The target is an archaeal NUDIX hydrolase.

Target sequence: MKYVNPAPTVDIIIVHEDKVCLIKRKIEPYKGYIAIPGGYVDYGDTVEKTAIKEAKEETGLDVELQEIIGVYSDPERNPKKHLITTVFVAKPKSFELKDNEEAEPFWEEISNVKSLNLAFDHNKIFNDFIKWRKNKKTFWSGKR

Starting binder sequence: MNREDLTYKELGLESLERLGVTPEERDKVMARIKELAEERGVELTEEDIDKFYYVLAMHVYNHGTADNEKFYENFVDVLKRVKEEDAKEEGKSQ

Folding the sequences together gives this model.
């Protein structure tokens, strides 16, 4: 019998003062949409190692991880794939952004993000981050 | 069957049905998208429409409703920007 397992991913909310680093996607799905930087966990890597690697690859930033703010595991959160994402808050250790073939990174005011239409479930994730800044409660997928 | 083998259209339509979006509601939203695209000078290809079903399903999953004018406007604006960027890249390769 074959086992079919969900894939682990990470997403990284990189915060500097009142700004967050977001990306504009250059590839499908959601080409042209703004998203939180992130990616798949490679076999053999921890979620922490992946978060640092993906932040560097998608934004050019070296980061220091601060906290895990939640785990998002609803099977329906992505219709195409069953993904479980661990969401980190991080601080930059470097500040020069680097475009790449898959993403264009940029700094955005945290206060402006609510008015943006982010890719995937990233508006929900970012709203949870705002709540987390106030109450420090981690988010679990309890919906449905 | 693996969800990765399905098209964006198949995934979107399956998800919308599961989320309780009726064909009537879905078609009303599509009609609105077509109106917005025409108003903004954006041609909707069959591929664009297929992608919209997927994006709409995610919106309904996250917000509980298909009824959101700002969401429709954002989709068309992003699509217009992407098409303009793609056209510039094609022109440079001549």
């Amino acid at each position: 019998m074959k086992y079919v397992n969900p894939a682990p991913t990470v997403d990284i909310i990189i915060v500097h003062e009142d700004k967050v680093c977001l990306i504009k996607r250059k590839i499908e799905p959601y080409k042209g949409y703004i998203a939180i930087p992130g990616g798949y966990v490679d076999y053999g890597d921890t979620v922490e190692k992946t978060a640092i690697k993906e932040a560097k690859e998608e934004t050019g930033l070296d980061v220091e991880l601060q906290e895990i703010i939640g785990v998002y595991s609803d099977p329906e959160r992505n219709p195409k794939k069953h993904l479980i994402t661990t969401v980190f808050v991080a601080k930059p250790k470097s500040f020069e952004l680097k475009d790449n073939e898959e993403a264009e990174p940029f700094w955005e005011e945290i206060s402006n993000v609510k008015s943006l239409n982010l890719a995937f479930d990233h508006n929900k994730i970012f709203n949870d981050f705002i709540k987390w800044r106030k109450n420090k409660k981690t988010f679990w997928s309890g919906k449905r | 069957m693996n969800r990765e083998d399905l098209t964006y259209k198949e995934l979107g339509l399956e998800s919308l049905e599961r989320l309780g979006v009726t064909p009537e509601e879905r078609d009303k939203v599509m009609a609105r998208i077509k109106e917005l695209a025409e108003e903004r000078g954006v041609e909707l290809t069959e591929e664009d429409i297929d992608k919209f079903y997927y994006v709409l399903a995610m919106h309904v999953y996250n917000h509980g409703t298909a009824d959101n004018e700002k969401f429709y406007e954002n989709f068309v604006d992003v699509l217009k920007r992407v098409k303009e960027e793609d056209a510039k890249e094609e022109g440079k390769s001549q």

All structures and binding effects here are model predictions, and experiments might show otherwise.

Round 1 tests R3W in the binder's N-terminal loop, and predicted binding is reduced. Arginine hydrogen-bonds to the backbone of target P75, N78, P79 and K81, whereas tryptophan only packs against K81. Binder E4 also loses its contacts with target K80 and K81. The indole probably cannot replace a flexible side chain with several hydrogen-bond donors.

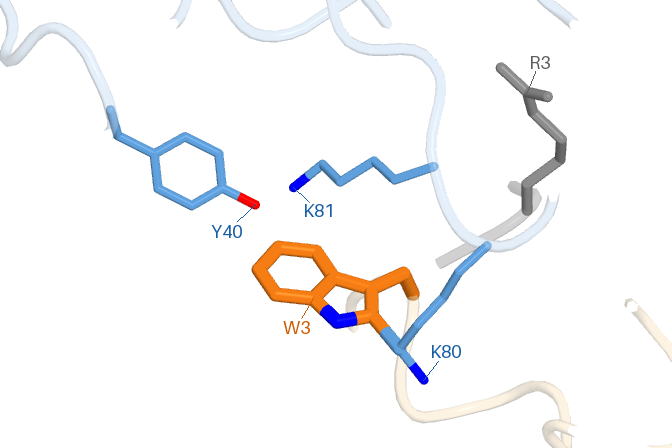
R3W near target K80 and K81, with the old side chain gray (overlaid on the new pose), the new one orange and target residues blue. Only one of the repeated predictions is pictured each time, with dashes for its possible hydrogen bonds; only those that persist from model to model count as bonds in the text.

In round 2, E85D in helix 4 is predicted to be neutral. The shorter acid gives up the salt bridge to target K24, suggesting that this pair contributes little. The parent, the best design so far, is unchanged.

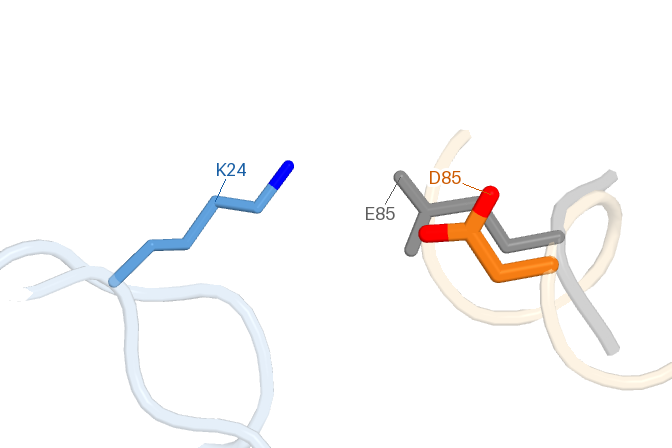
E85D with target K24.

Round 3 introduces H63F in helix 3, and the modelled interface improves. Histidine has no stable target contact, while phenylalanine packs against target N123. The larger, less polar ring plausibly extends the buried surface. This design becomes the parent.

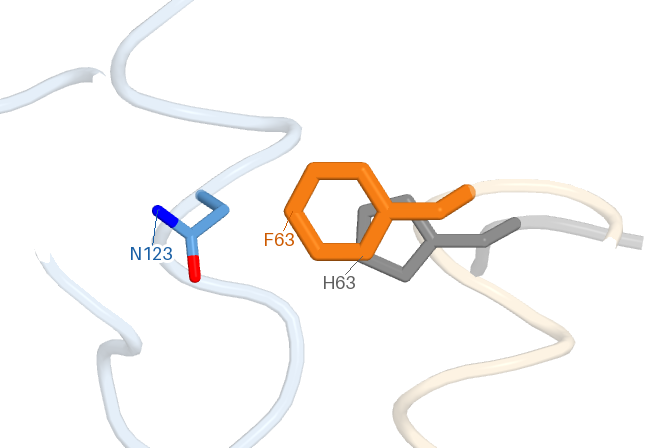
H63F with target N123.

Round 4 pairs V78I with E85R in helix 4, for a predicted loss. Isoleucine rests on target G32 and Y33, as valine does. Arginine replaces the salt bridge to target K24 with one to E104, but also approaches the positive K26. Repulsion may be responsible, although the substitutions are not separated.

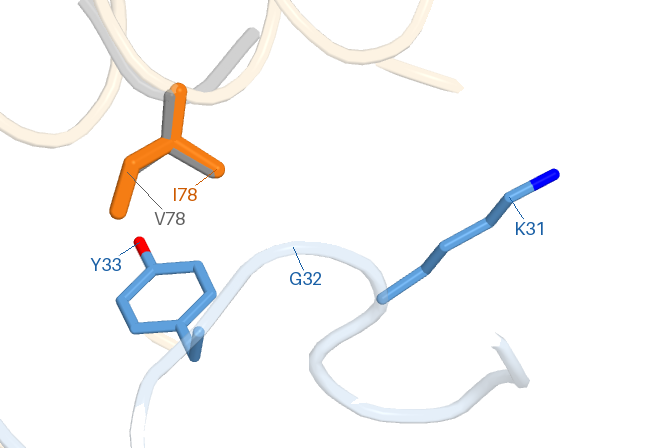
V78I with target K31, G32 and Y33.

The round 5 substitutions, R18Q in helix 1 and F63M, are predicted to be strongly deleterious. Glutamine only grazes target E76, with which arginine forms a salt bridge, and methionine loses the ring's packing on target N123. Binder E4 and Y61 also shed contacts. Either substitution could account for much of the decline.

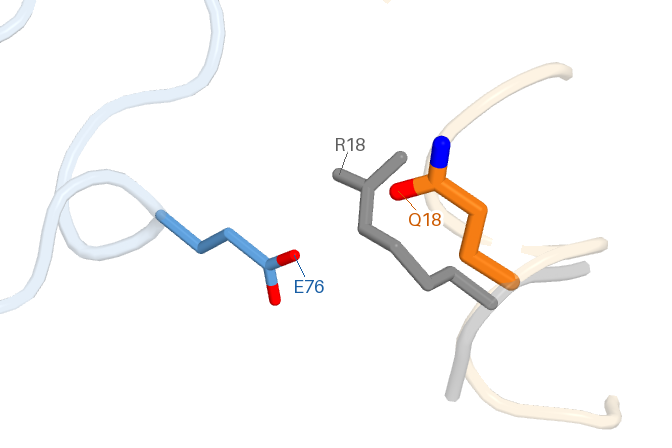
R18Q with target E76.

Round 6 combines M58N in helix 3 with F75L in helix 4, and predicted binding is greatly reduced. Methionine lies against target Y30, R77, P79, F120 and D121. Asparagine keeps only Y30 and P79, adding a hydrogen bond to Y30. Binder residue 75 skims target Y33 in either form, so a polar amide in a largely hydrophobic site is the likelier cause.

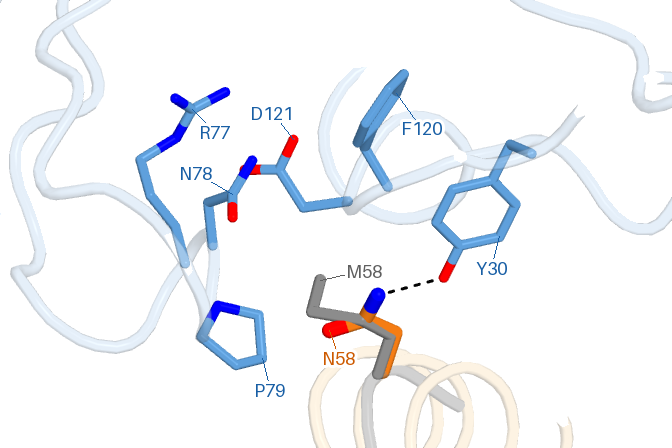
M58N among target Y30, R77, P79, F120 and D121.

With M58F and N62H in round 7, the modelled interface deteriorates sharply. Phenylalanine retains target Y30, P79 and F120 but exchanges R77 and D121 for N78. Histidine hydrogen-bonds to the backbone of target R77, whereas asparagine bonds to that of F120. Binder E4, L11 and Y61 each lose a contact, hinting that two rings on successive turns of helix 3 disturb the fit.

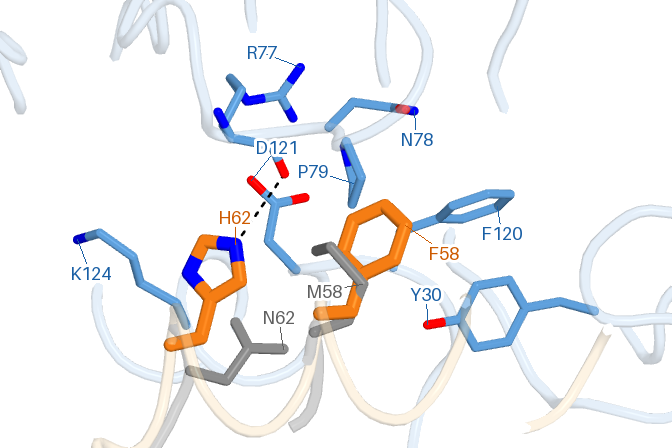
M58F and N62H with target Y30, R77, P79, F120 and D121.

In round 8, R26A and M58V are together predicted to stabilize the complex. Binder residue 26, in helix 2, has no persistent target contact before or after. Valine touches only target P79 and F120, and binder E4 loses its backbone hydrogen bond to target K80, so the contacts do not explain the gain. A compact side chain may suit position 58, or alanine may favor the helix. Both substitutions are carried forward.

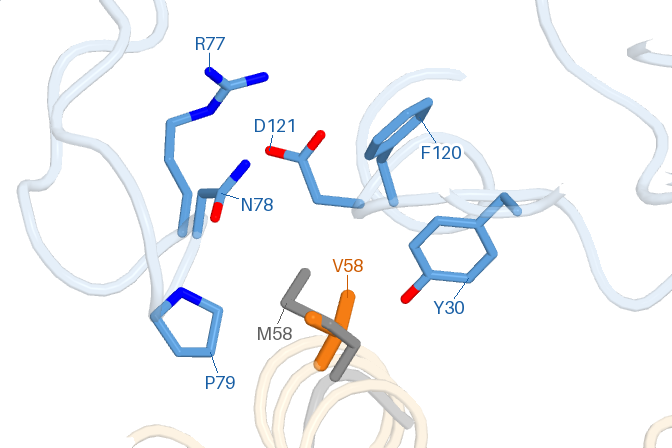
M58V with target Y30, P79 and F120.

Round 9 tests F75M with V78I, leaving predicted binding unchanged and the parent in place. Methionine, like phenylalanine, only brushes target Y33, and isoleucine preserves the packing on G32 and Y33. This apparent tolerance of isoleucine points to E85R as the problem in round 4, though the backgrounds differ.

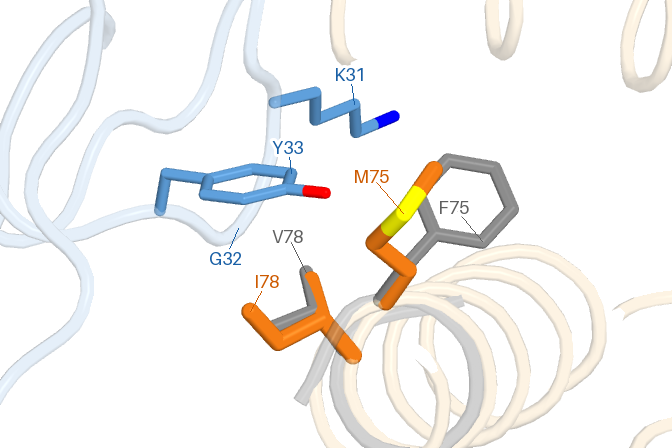
V78I and F75M near target G32 and Y33.

Round 10 brings V58I and N62H, which are predicted to destabilize the complex. Isoleucine adds target Y30 to the contacts of valine. Histidine packs on target D121 and K124 but lacks the hydrogen bond to the F120 backbone. Binder Y54 gains packing, while Y61 loses target D121 and F63 loses N123. Both designs containing N62H forfeit the F120 bond and fare worse, which suggests it matters, although each also alters position 58.

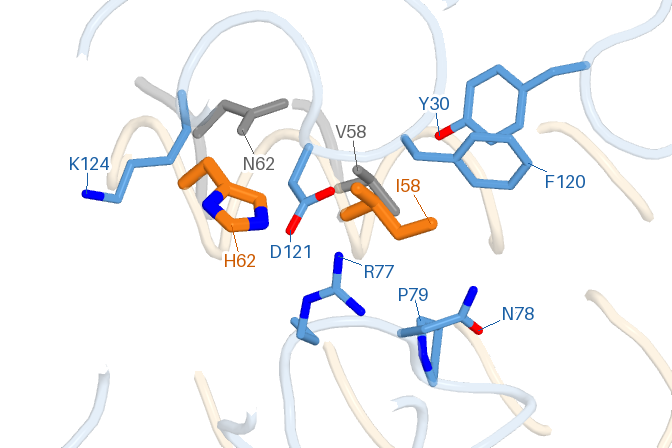
V58I and N62H with target Y30, P79, F120, D121 and K124.

V78H alone, in round 11, produces a large predicted loss. Histidine still lies on target G32 and Y33 and adds a hydrogen bond to the K31 backbone. That bond may not repay the cost of fitting a polar ring into the space valine occupies.

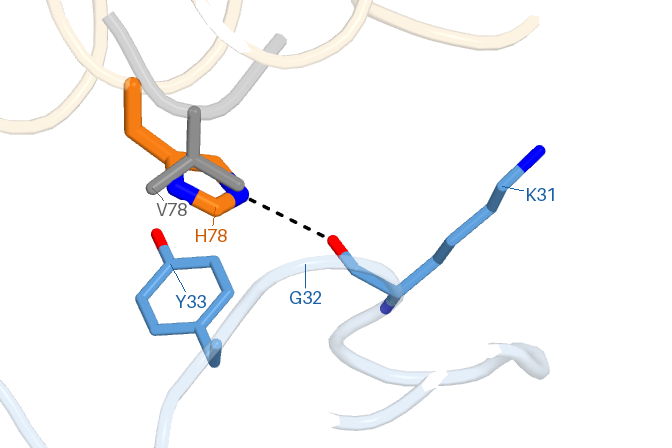
V78H with target K31, G32 and Y33.

Round 12 combines R3K with V78N and is predicted to be deleterious. In this parent, binder R3 hydrogen-bonds only to the backbone of target P79, and lysine does the same. Asparagine keeps the packing on target G32 and Y33 and bonds to the K31 backbone, as histidine does. Polarity at position 78 is again a plausible cause, but R3K cannot be excluded.

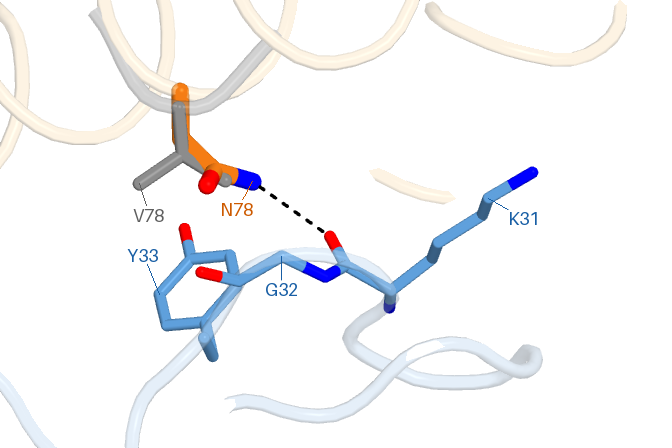
V78N with target K31, G32 and Y33.

In round 13, L11V in helix 1 is predicted to be beneficial. Both side chains pack against target P79 and K80, and the visible difference lies at binder R3. It trades its backbone partner, target P79, for P75 and N78, and gains packing on K80. The smaller valine may let the binder's N-terminal loop settle more favorably. The variant becomes the parent.

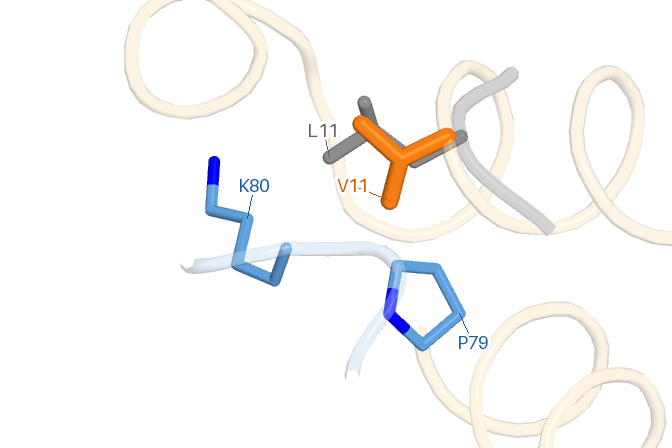
L11V with target P79 and K80.

Round 14 makes D86E in helix 4, with no predicted change in binding. Either acid forms a salt bridge with target K31, whose flexible side chain presumably accommodates the extra length. The parent keeps D86.

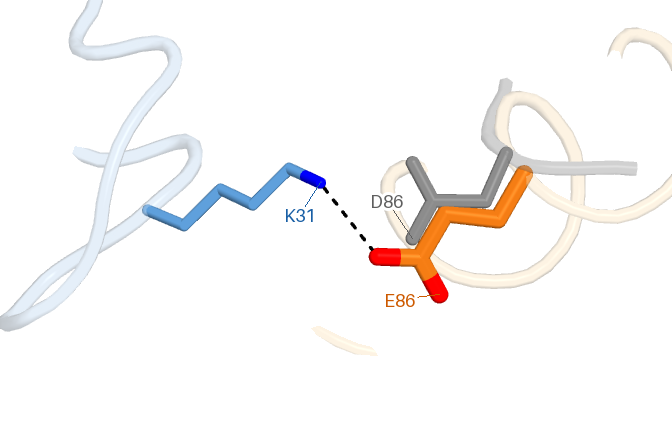
D86E with target K31.

Predicted binding is reduced by V78R in round 15. Arginine maintains the packing on target G32 and Y33 and hydrogen-bonds to the G32 backbone. Like histidine and asparagine, it adds a bond without benefit, consistent with a site that prefers a compact nonpolar group.

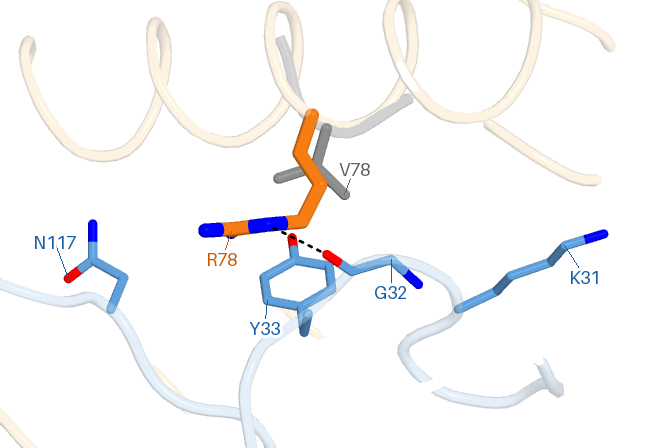
V78R with target K31, G32, Y33 and N117.

E85S, in round 16, is predicted to be neutral and is not retained. Serine removes both the negative charge and the salt bridge to target K24. As in round 2, the pair appears dispensable, perhaps because water competes well for these charges.

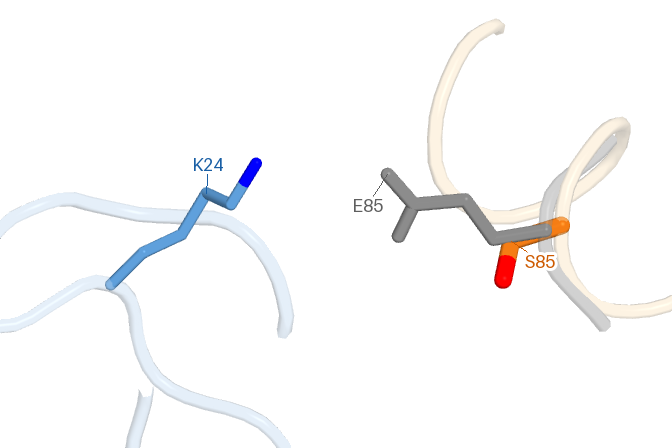
E85S with target K24.

Round 17 places L6M in the N-terminal loop, and the modelled interface neither improves nor deteriorates. Both residues hydrogen-bond to target K80 through their own backbone, an interaction that should depend little on the side chain. L6 stays.

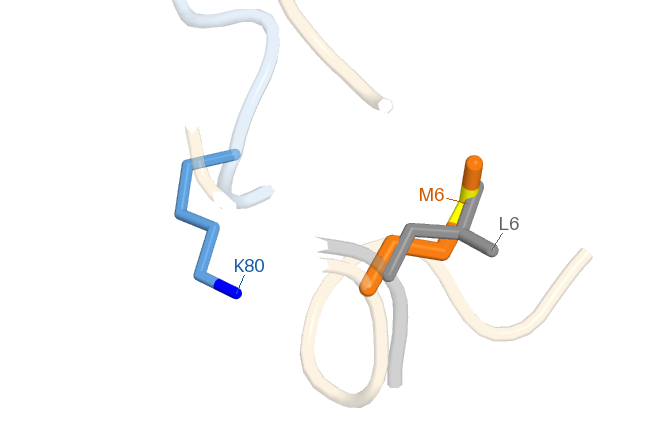
L6M with target K80.

Round 18 reverses a charge in helix 4 with R81E, and predicted binding is unchanged. Arginine sits near the like-charged target K24, whereas glutamate forms a salt bridge with it. Despite the apparently better pairing, K24 again seems to offer little, and the parent stands.

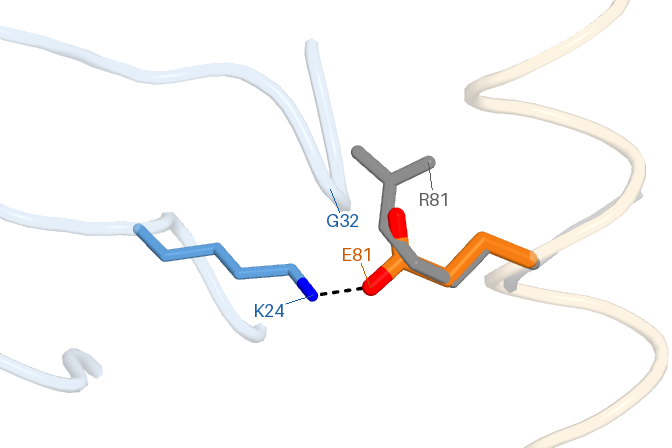
R81E with target K24 and G32.

In round 19, F75Y with E85D yields neither a predicted gain nor a loss. Tyrosine packs against target Y33, which phenylalanine scarcely reaches, and aspartate again drops the salt bridge to target K24. Since E85D alone is neutral in round 2, the added aromatic contact probably contributes little. Neither substitution is kept.

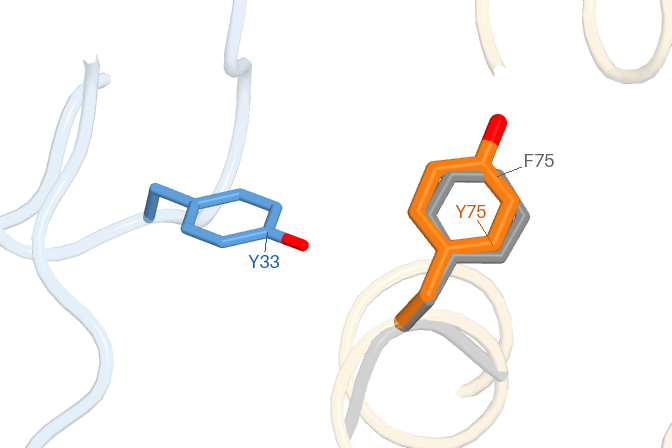
F75Y with target Y33.

The best design overall comes from round 13 and carries L11V, R26A, M58V and H63F. Its predicted binding is greatly improved over the starting binder, and its interface is modelled with confidence.

Final binder sequence: MNREDLTYKEVGLESLERLGVTPEEADKVMARIKELAEERGVELTEEDIDKFYYVLAVHVYNFGTADNEKFYENFVDVLKRVKEEDAKEEGKSQ

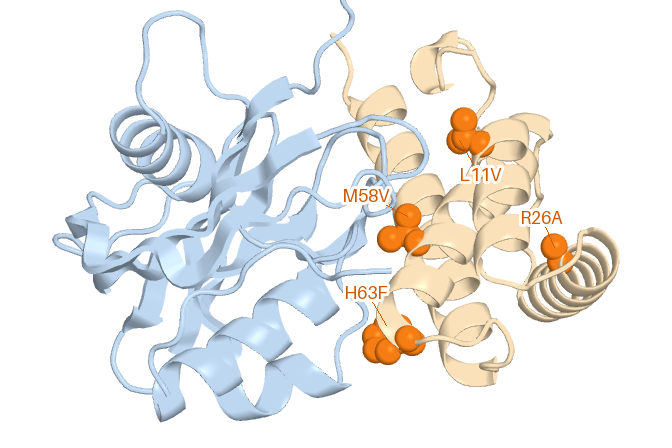
The final complex, with the target pale blue, the binder pale orange and side chains that differ from the start as orange spheres.

The predictions favor a binder that grips the target loop from D74 to H82 and the neighboring surface around F120. Binder R3 supplies hydrogen bonds to the loop's backbone, and R18 offers a positive charge to target E76. Compact hydrophobic side chains suit binder positions 11 and 58, both against target P79, although V58 is tested only alongside R26A. A small amide at binder position 62 reaches the target F120 backbone, and phenylalanine at 63 covers target N123. Binder Y54 and Y61 also pack and hydrogen-bond along the loop, while K51 pairs with target E28, but these three are never varied.

In binder helix 4, the predictions favor a small aliphatic residue at position 78, over target G32 and Y33. Position 75 has some latitude, either acid serves at 86, and salt bridges to target K24 appear optional. The clearest substitutions to avoid are tryptophan at binder position 3 and polar or charged side chains at 78, even those that add a hydrogen bond. Combined substitutions also argue, less directly, against asparagine or phenylalanine at 58, histidine at 62, arginine at 85, and giving up R18 and F63 together.